Interviewer: The target is a KOW domain-containing protein from Eubacteriales: MDIGDRVTITNYGHIDNKNVRSRDKGTIVDIVEFKGMYSICVEVDRHIKGHNGNGRGKDGHCVWVSPKTLALEVKKDNKKKRYE

The starting minibinder is: MSKEEKKFKELLKKLEESEDIDDQVDLFEEFIEIAGDNPELEDFVQEFFIKLLNKANKSENSQKEFEELKKKLREKFGGDSDLRFRSLQ

Here is the predicted structure of the unmutated complex.
């Protein structure tokens, strides 16, 4: 995971924001590591009454989350041509 | 509810009510001592850490308080305690 990566929220029940929902999409705007603990600041696409990630994201759109609540957006390849 | 889970919720409530970064970091240290190296409590320690960061960013002077939080965490925990995330490995 890196700053600028697109992500999807997959486990919102562990997120410190009441407005975030499963399948919300966002962009990673900051990463903090402390003693092997990682926290990811995500700028969610819709307004979630969050914060601005120290000015790194749009105000009201940002929240710090655990990496395990996120799935990286997977780009599709031309895999369909292999199935027929 | 386990005794440790009850203690986590107690300390988390105190964190939510505190406006003093030193007190907040002391609460985190208290829970880290309770958790020790118990793998069943790693997710609670992670949740506490994330709430510290979100609380600092919701403060009126968020950039200053976030930097102060990082400084105090480094000062308090600069000795080695191996806490492991289970995700993104």

Designer: Every structure and binding outcome here comes from a model, not a measurement.

Interviewer: In binder helix 3, F49 rests on target V32, F34 and S39, and K51 salt-bridges target D16. If I introduce F49Y+K51W, does predicted binding go down?

Designer: Yes, it drops sharply. Y49 keeps those neighbors, but W51 only grazes D16, and binder N54 loses its hydrogen bond there. The lost charge pair or a poorly accommodated hydroxyl could be responsible.

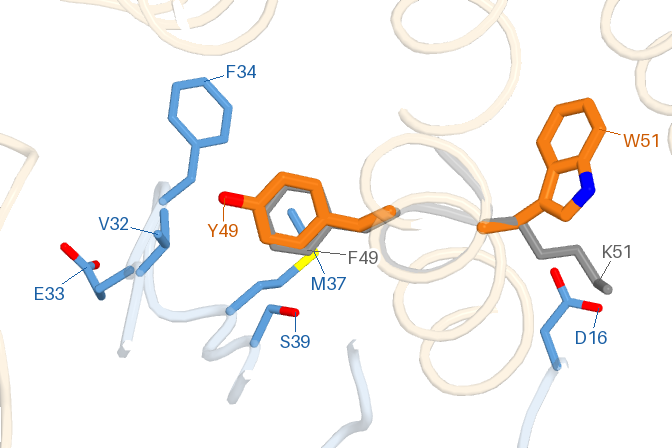
F49Y+K51W near target D16, V32, F34 and S39, with old side chains gray, new ones orange and target residues blue. Here and below, any dashes link polar atoms that lie close in one sampled model; a bond that most other predictions lack is treated as absent in the text.

Interviewer: Binder L53 touches target W64, and Q63, in helix 4, hydrogen-bonds to target N54's backbone. Does L53I+Q63M tighten or loosen the modelled complex?

Designer: It loosens it. Both keep their partners, though M63 bonds through its own backbone, and binder N54's bond to target D16 disappears. Isoleucine's branching may suit the helix less well.

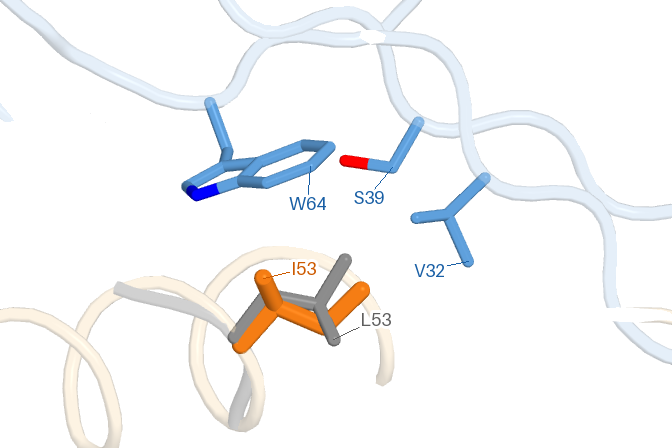
L53I beside target V32, S39 and W64.

Interviewer: Binder F77, in helix 4, contacts target F34 and K35. Does L53F+F77L lose predicted affinity?

Designer: No, affinity is preserved. F53 reaches target V32 and S39 as well as W64, while L77 stops packing against K35. Gain and loss may cancel.

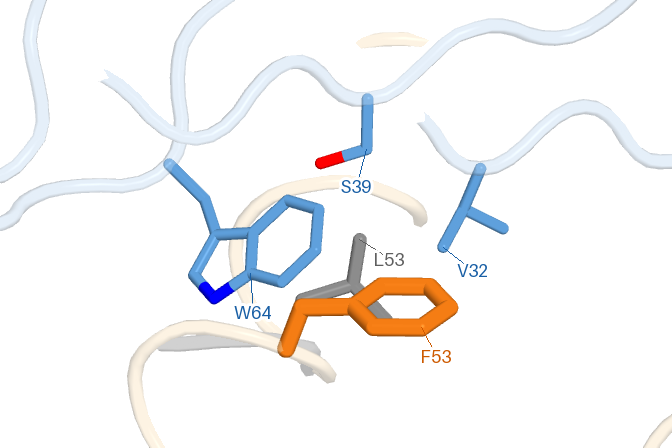
L53F with target V32, S39 and W64.

Interviewer: In binder helix 3, E40 has no lasting contact, while N57 touches target H51 and hydrogen-bonds to target N54 and W64. With E40D+N57A, does predicted binding fall?

Designer: No, it holds steady. D40 stays unengaged and A57 keeps only H51, so asparagine's bonds seem dispensable.

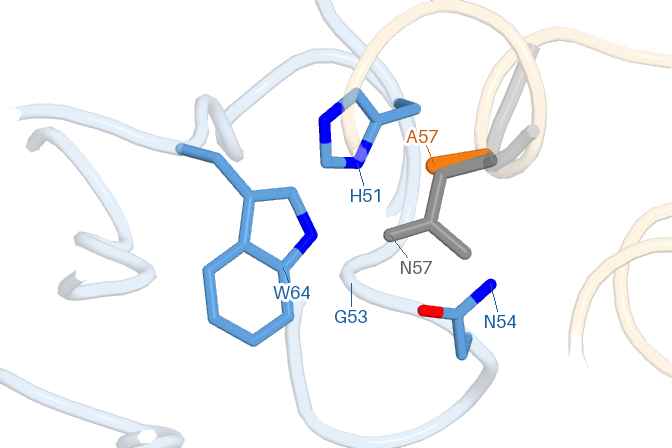
N57A near target H51, N54 and W64.

Interviewer: L83, in the binder's tail loop, has no stable partner. Does N57A+L83G tighten or loosen the modelled complex?

Designer: Neither. A57 again keeps H51, G83 makes no steady contact, and binder F85 finds target F34. The tail seems free to rearrange.

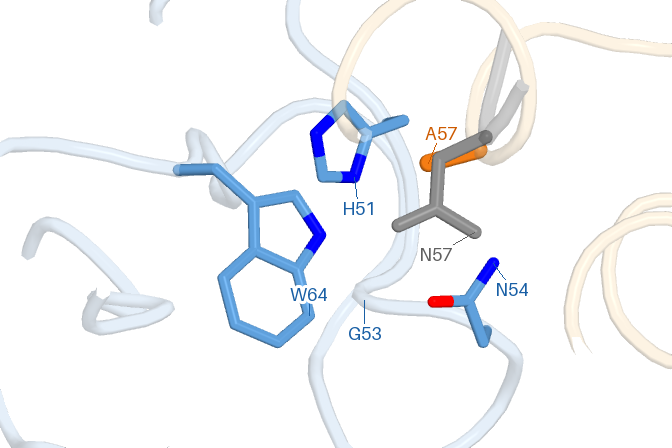
N57A beside target H51, G53, N54 and W64.

Interviewer: D43, in binder helix 3, salt-bridges target K68, and the tail's F85 has no fixed partner. Does D43Y+F85H lose predicted affinity?

Designer: No, it is preserved. Y43 hydrogen-bonds to target H14's backbone instead, while H85 bonds to target D30 and touches V32. These contacts may offset the lost bridge.

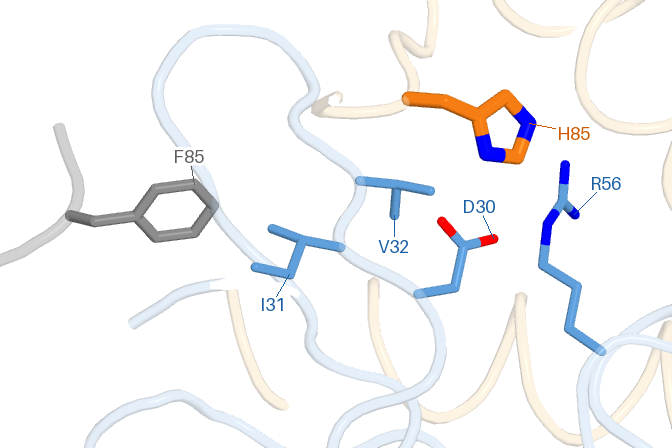
F85H near target D30 and V32, with the old binder overlaid on the new pose.

Interviewer: Neither D82 nor R86 in the tail holds the target steadily. If I introduce D82E+R86K, does predicted binding go down?

Designer: No, it goes up, and this becomes the working design. E82 only brushes the target, but K86 salt-bridges target D2, packs against I3 and I31, and pairs backbones with I31. Binder F85 reaches target W64, and binder S87 bonds to target D30. Anchoring the tail along this strand probably explains the gain, though neither substitution is isolated.

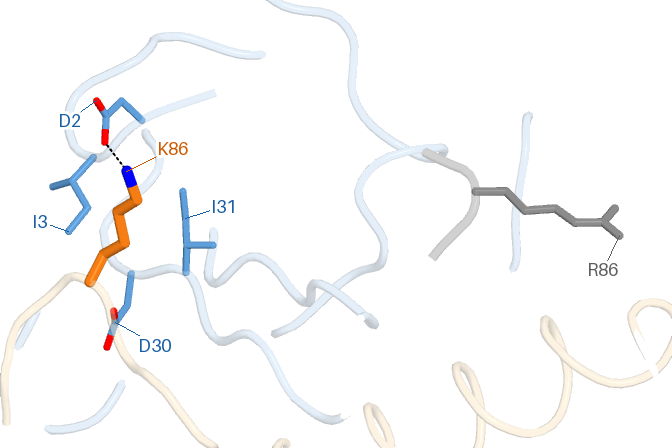
R86K with target D2, I3, D30 and I31, the old binder overlaid on the new pose.

Interviewer: Binder N57 still bonds to target N54 and W64, and the tail's S81 skims target F34 and K35. Does N57D+S81A tighten or loosen the modelled complex?

Designer: Neither. D57 bonds to target W64 and the target N54 backbone and adds contact with G53, while A81 settles against F34. The extra contacts bring no evident benefit.

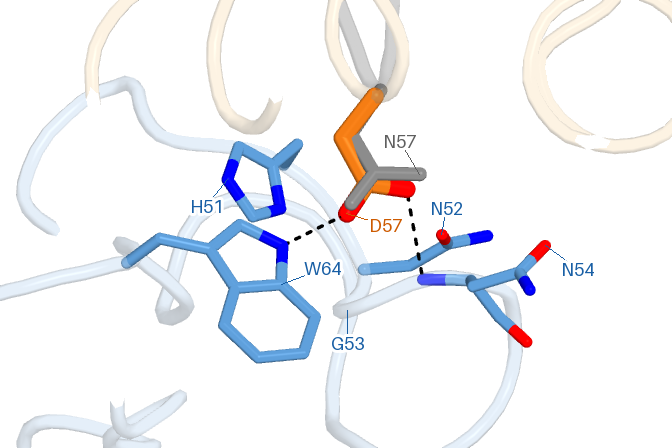
N57D among target H51, G53, N54 and W64.

Interviewer: Binder L83 now covers target V32 and F34. Does N57D+L83A lose predicted affinity?

Designer: Yes, a great deal. D57 keeps those hydrogen bonds, but A83 merely grazes target E33. Binder F85 leaves target W64, and K86 loses target D2 and I3. Leucine seemed expendable in the loose tail, but probably secures the docked one.

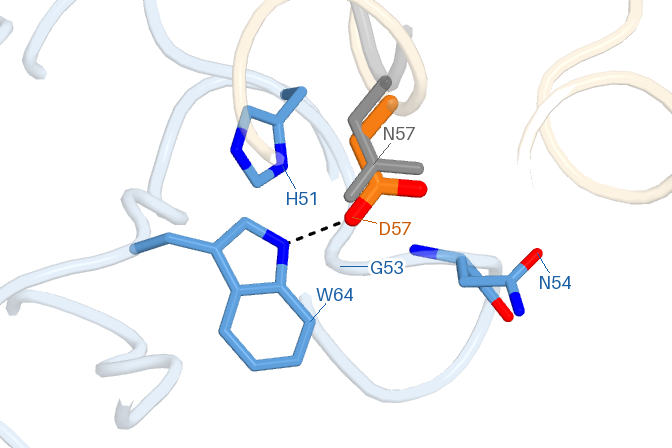
N57D near target H51, N54 and W64.

Interviewer: K58, in binder helix 3, lies against target H51. With N57D+K58S, does predicted binding fall?

Designer: Yes, it drops. D57 bonds as before, but S58 scarcely reaches H51. Lysine's long chain may supply useful packing, or its charge may balance the neighboring aspartate.

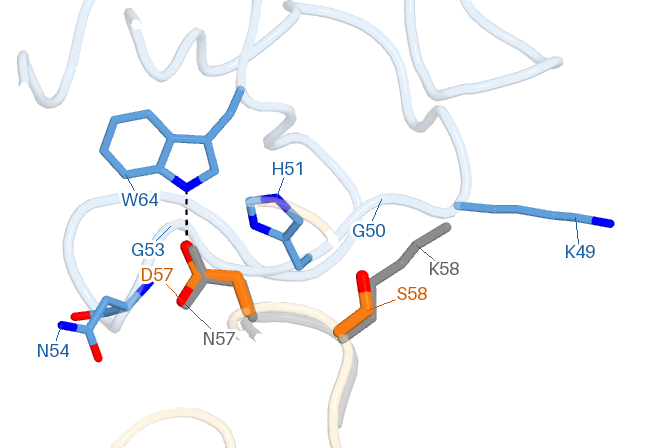
N57D+K58S around target H51, G53, N54 and W64.

Interviewer: Back to binder F49, on target V32, F34 and S39, and K51, paired with target D16. Does F49L+K51A tighten or loosen the modelled complex?

Designer: It loosens it. L49 touches only target F34 and M37, A51 cannot form the salt bridge, and the tail loses its bridge to target D2. Either smaller side chain could be responsible.

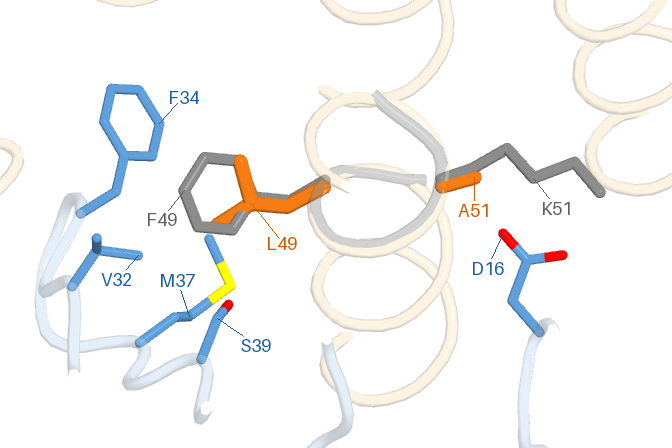
F49L+K51A near target D16, V32, F34 and M37.

Interviewer: Binder F85 now sits on target D30, V32 and W64. Does F49Y+F85L lose predicted affinity?

Designer: Yes, heavily. Y49 keeps its neighbors, but L85 moves to target I3, and binder R84 loses its backbone pairing with target E33. The ring at 85 may position the tail, although both F49Y variants fare badly, so the hydroxyl is also suspect.

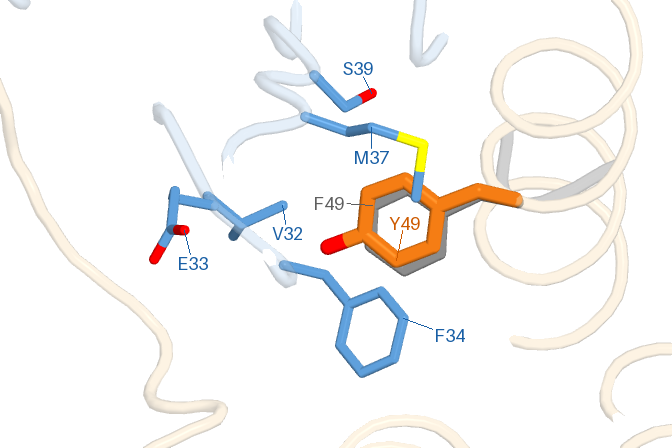
F49Y beside target V32, F34 and S39.

Interviewer: S62, in binder helix 4, has no steady contact, and E82 skims target E33, F34 and K35. If I introduce S62T+E82F, does predicted binding go down?

Designer: Yes, it drops. T62 just brushes target N52 and N54, and F82 brushes E33 and F34. These faint contacts don't explain the decline.

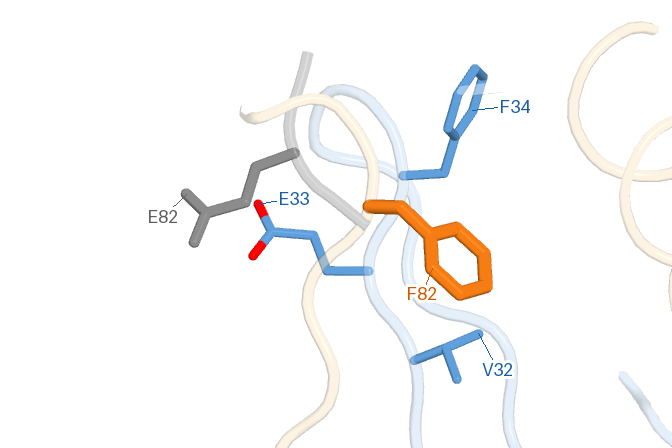
E82F near target V32, E33 and F34.

Interviewer: F66, in binder helix 4, rests on target N54 and W64, and the tail's S87 hydrogen-bonds to target D30 and R56. Does F66Y+S87L tighten or loosen the modelled complex?

Designer: It loosens it greatly. Y66 keeps its partners, but L87 loses those bonds, and binder F85 leaves target W64. Leucine lacks serine's hydroxyl and probably fits poorly between charged residues, though F66Y may contribute.

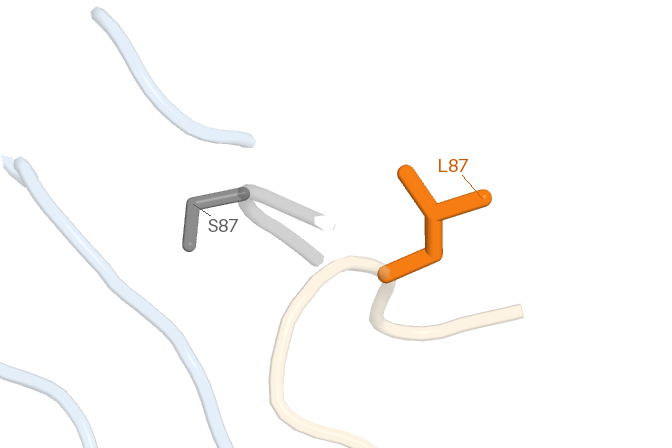
S87L, with the old binder overlaid on the new pose and no target residue near enough to draw.

Interviewer: I50, in binder helix 3, contacts target W64, V65 and S66, while E82 touches the target only lightly. Does I50T+E82R lose predicted affinity?

Designer: Yes, substantially. T50 hydrogen-bonds to target S39 but gives up S66, R82 has no lasting contact, and the tail's backbone pairing with target E33 breaks. A polar group in a largely nonpolar patch may be costly, as may the charge reversal.

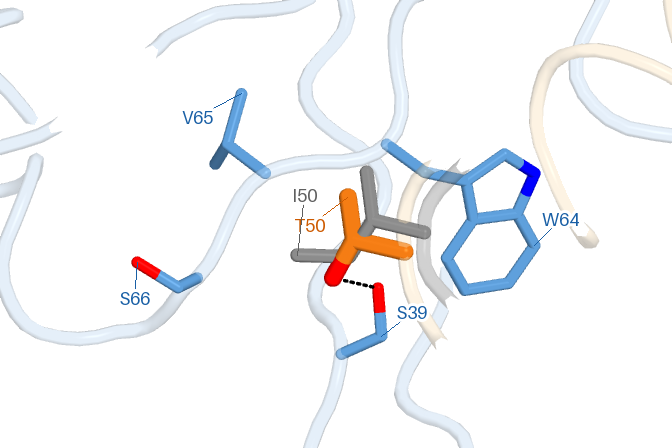
I50T with target S39, W64, V65 and S66.

Interviewer: Binder N57 bonds to target N54 and W64, and S62 has no regular partner. With N57D+S62P, does predicted binding fall?

Designer: No, it rises, and both are carried forward. D57 makes its familiar bonds, P62 grazes target N54, and binder L53 gains target V32. Since N57D brings no gain in other pairings, proline may help by stiffening the start of helix 4, alone or together with aspartate.

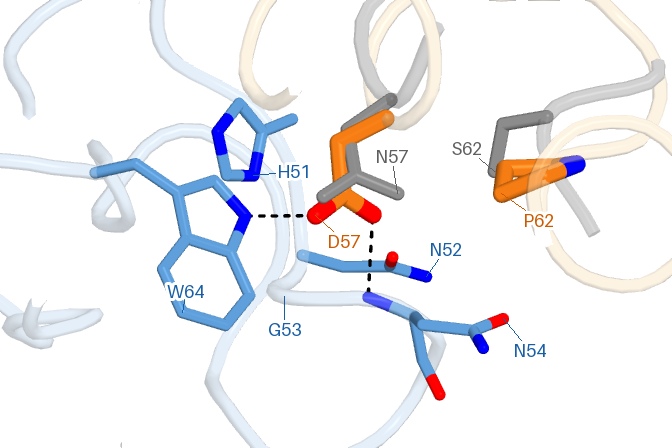
N57D+S62P near target H51, N52, G53, N54 and W64.

Interviewer: Which design is best overall?

Designer: The one carrying N57D+S62P+D82E+R86K, predicted to bind far better than the start, with a confidently modelled interface: MSKEEKKFKELLKKLEESEDIDDQVDLFEEFIEIAGDNPELEDFVQEFFIKLLNKADKSENPQKEFEELKKKLREKFGGDSELRFKSLQ

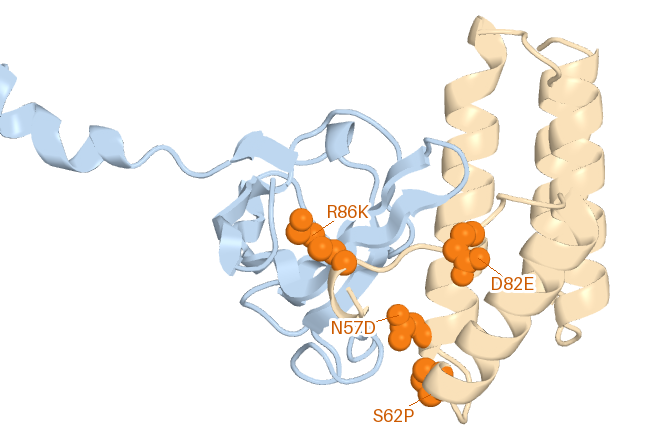
The final complex, target pale blue and binder pale orange, with substituted side chains as orange spheres.

Interviewer: What does this target want from a binder?

Designer: The predictions favor nonpolar cover for target V32, F34 and W64, supplied by binder F49, I50, L53, L83 and F85. Around it, they favor lysine at binder 51 for target D16, a long side chain at 58 for target H51, and aspartate at 57 combined with proline at 62.

They also favor a tail docked along the target strand: binder R84 and K86 pair backbones with target E33 and I31, K86 bridges to target D2, and a small polar residue at 87 meets target D30 and R56.

They disfavor variants that shrink the nonpolar anchors at 49, 50, 83 or 85 once the tail is docked, put tyrosine at 49 or leucine at 87, or replace K51 or E82. Because substitutions come in pairs, these single-position preferences remain inferences.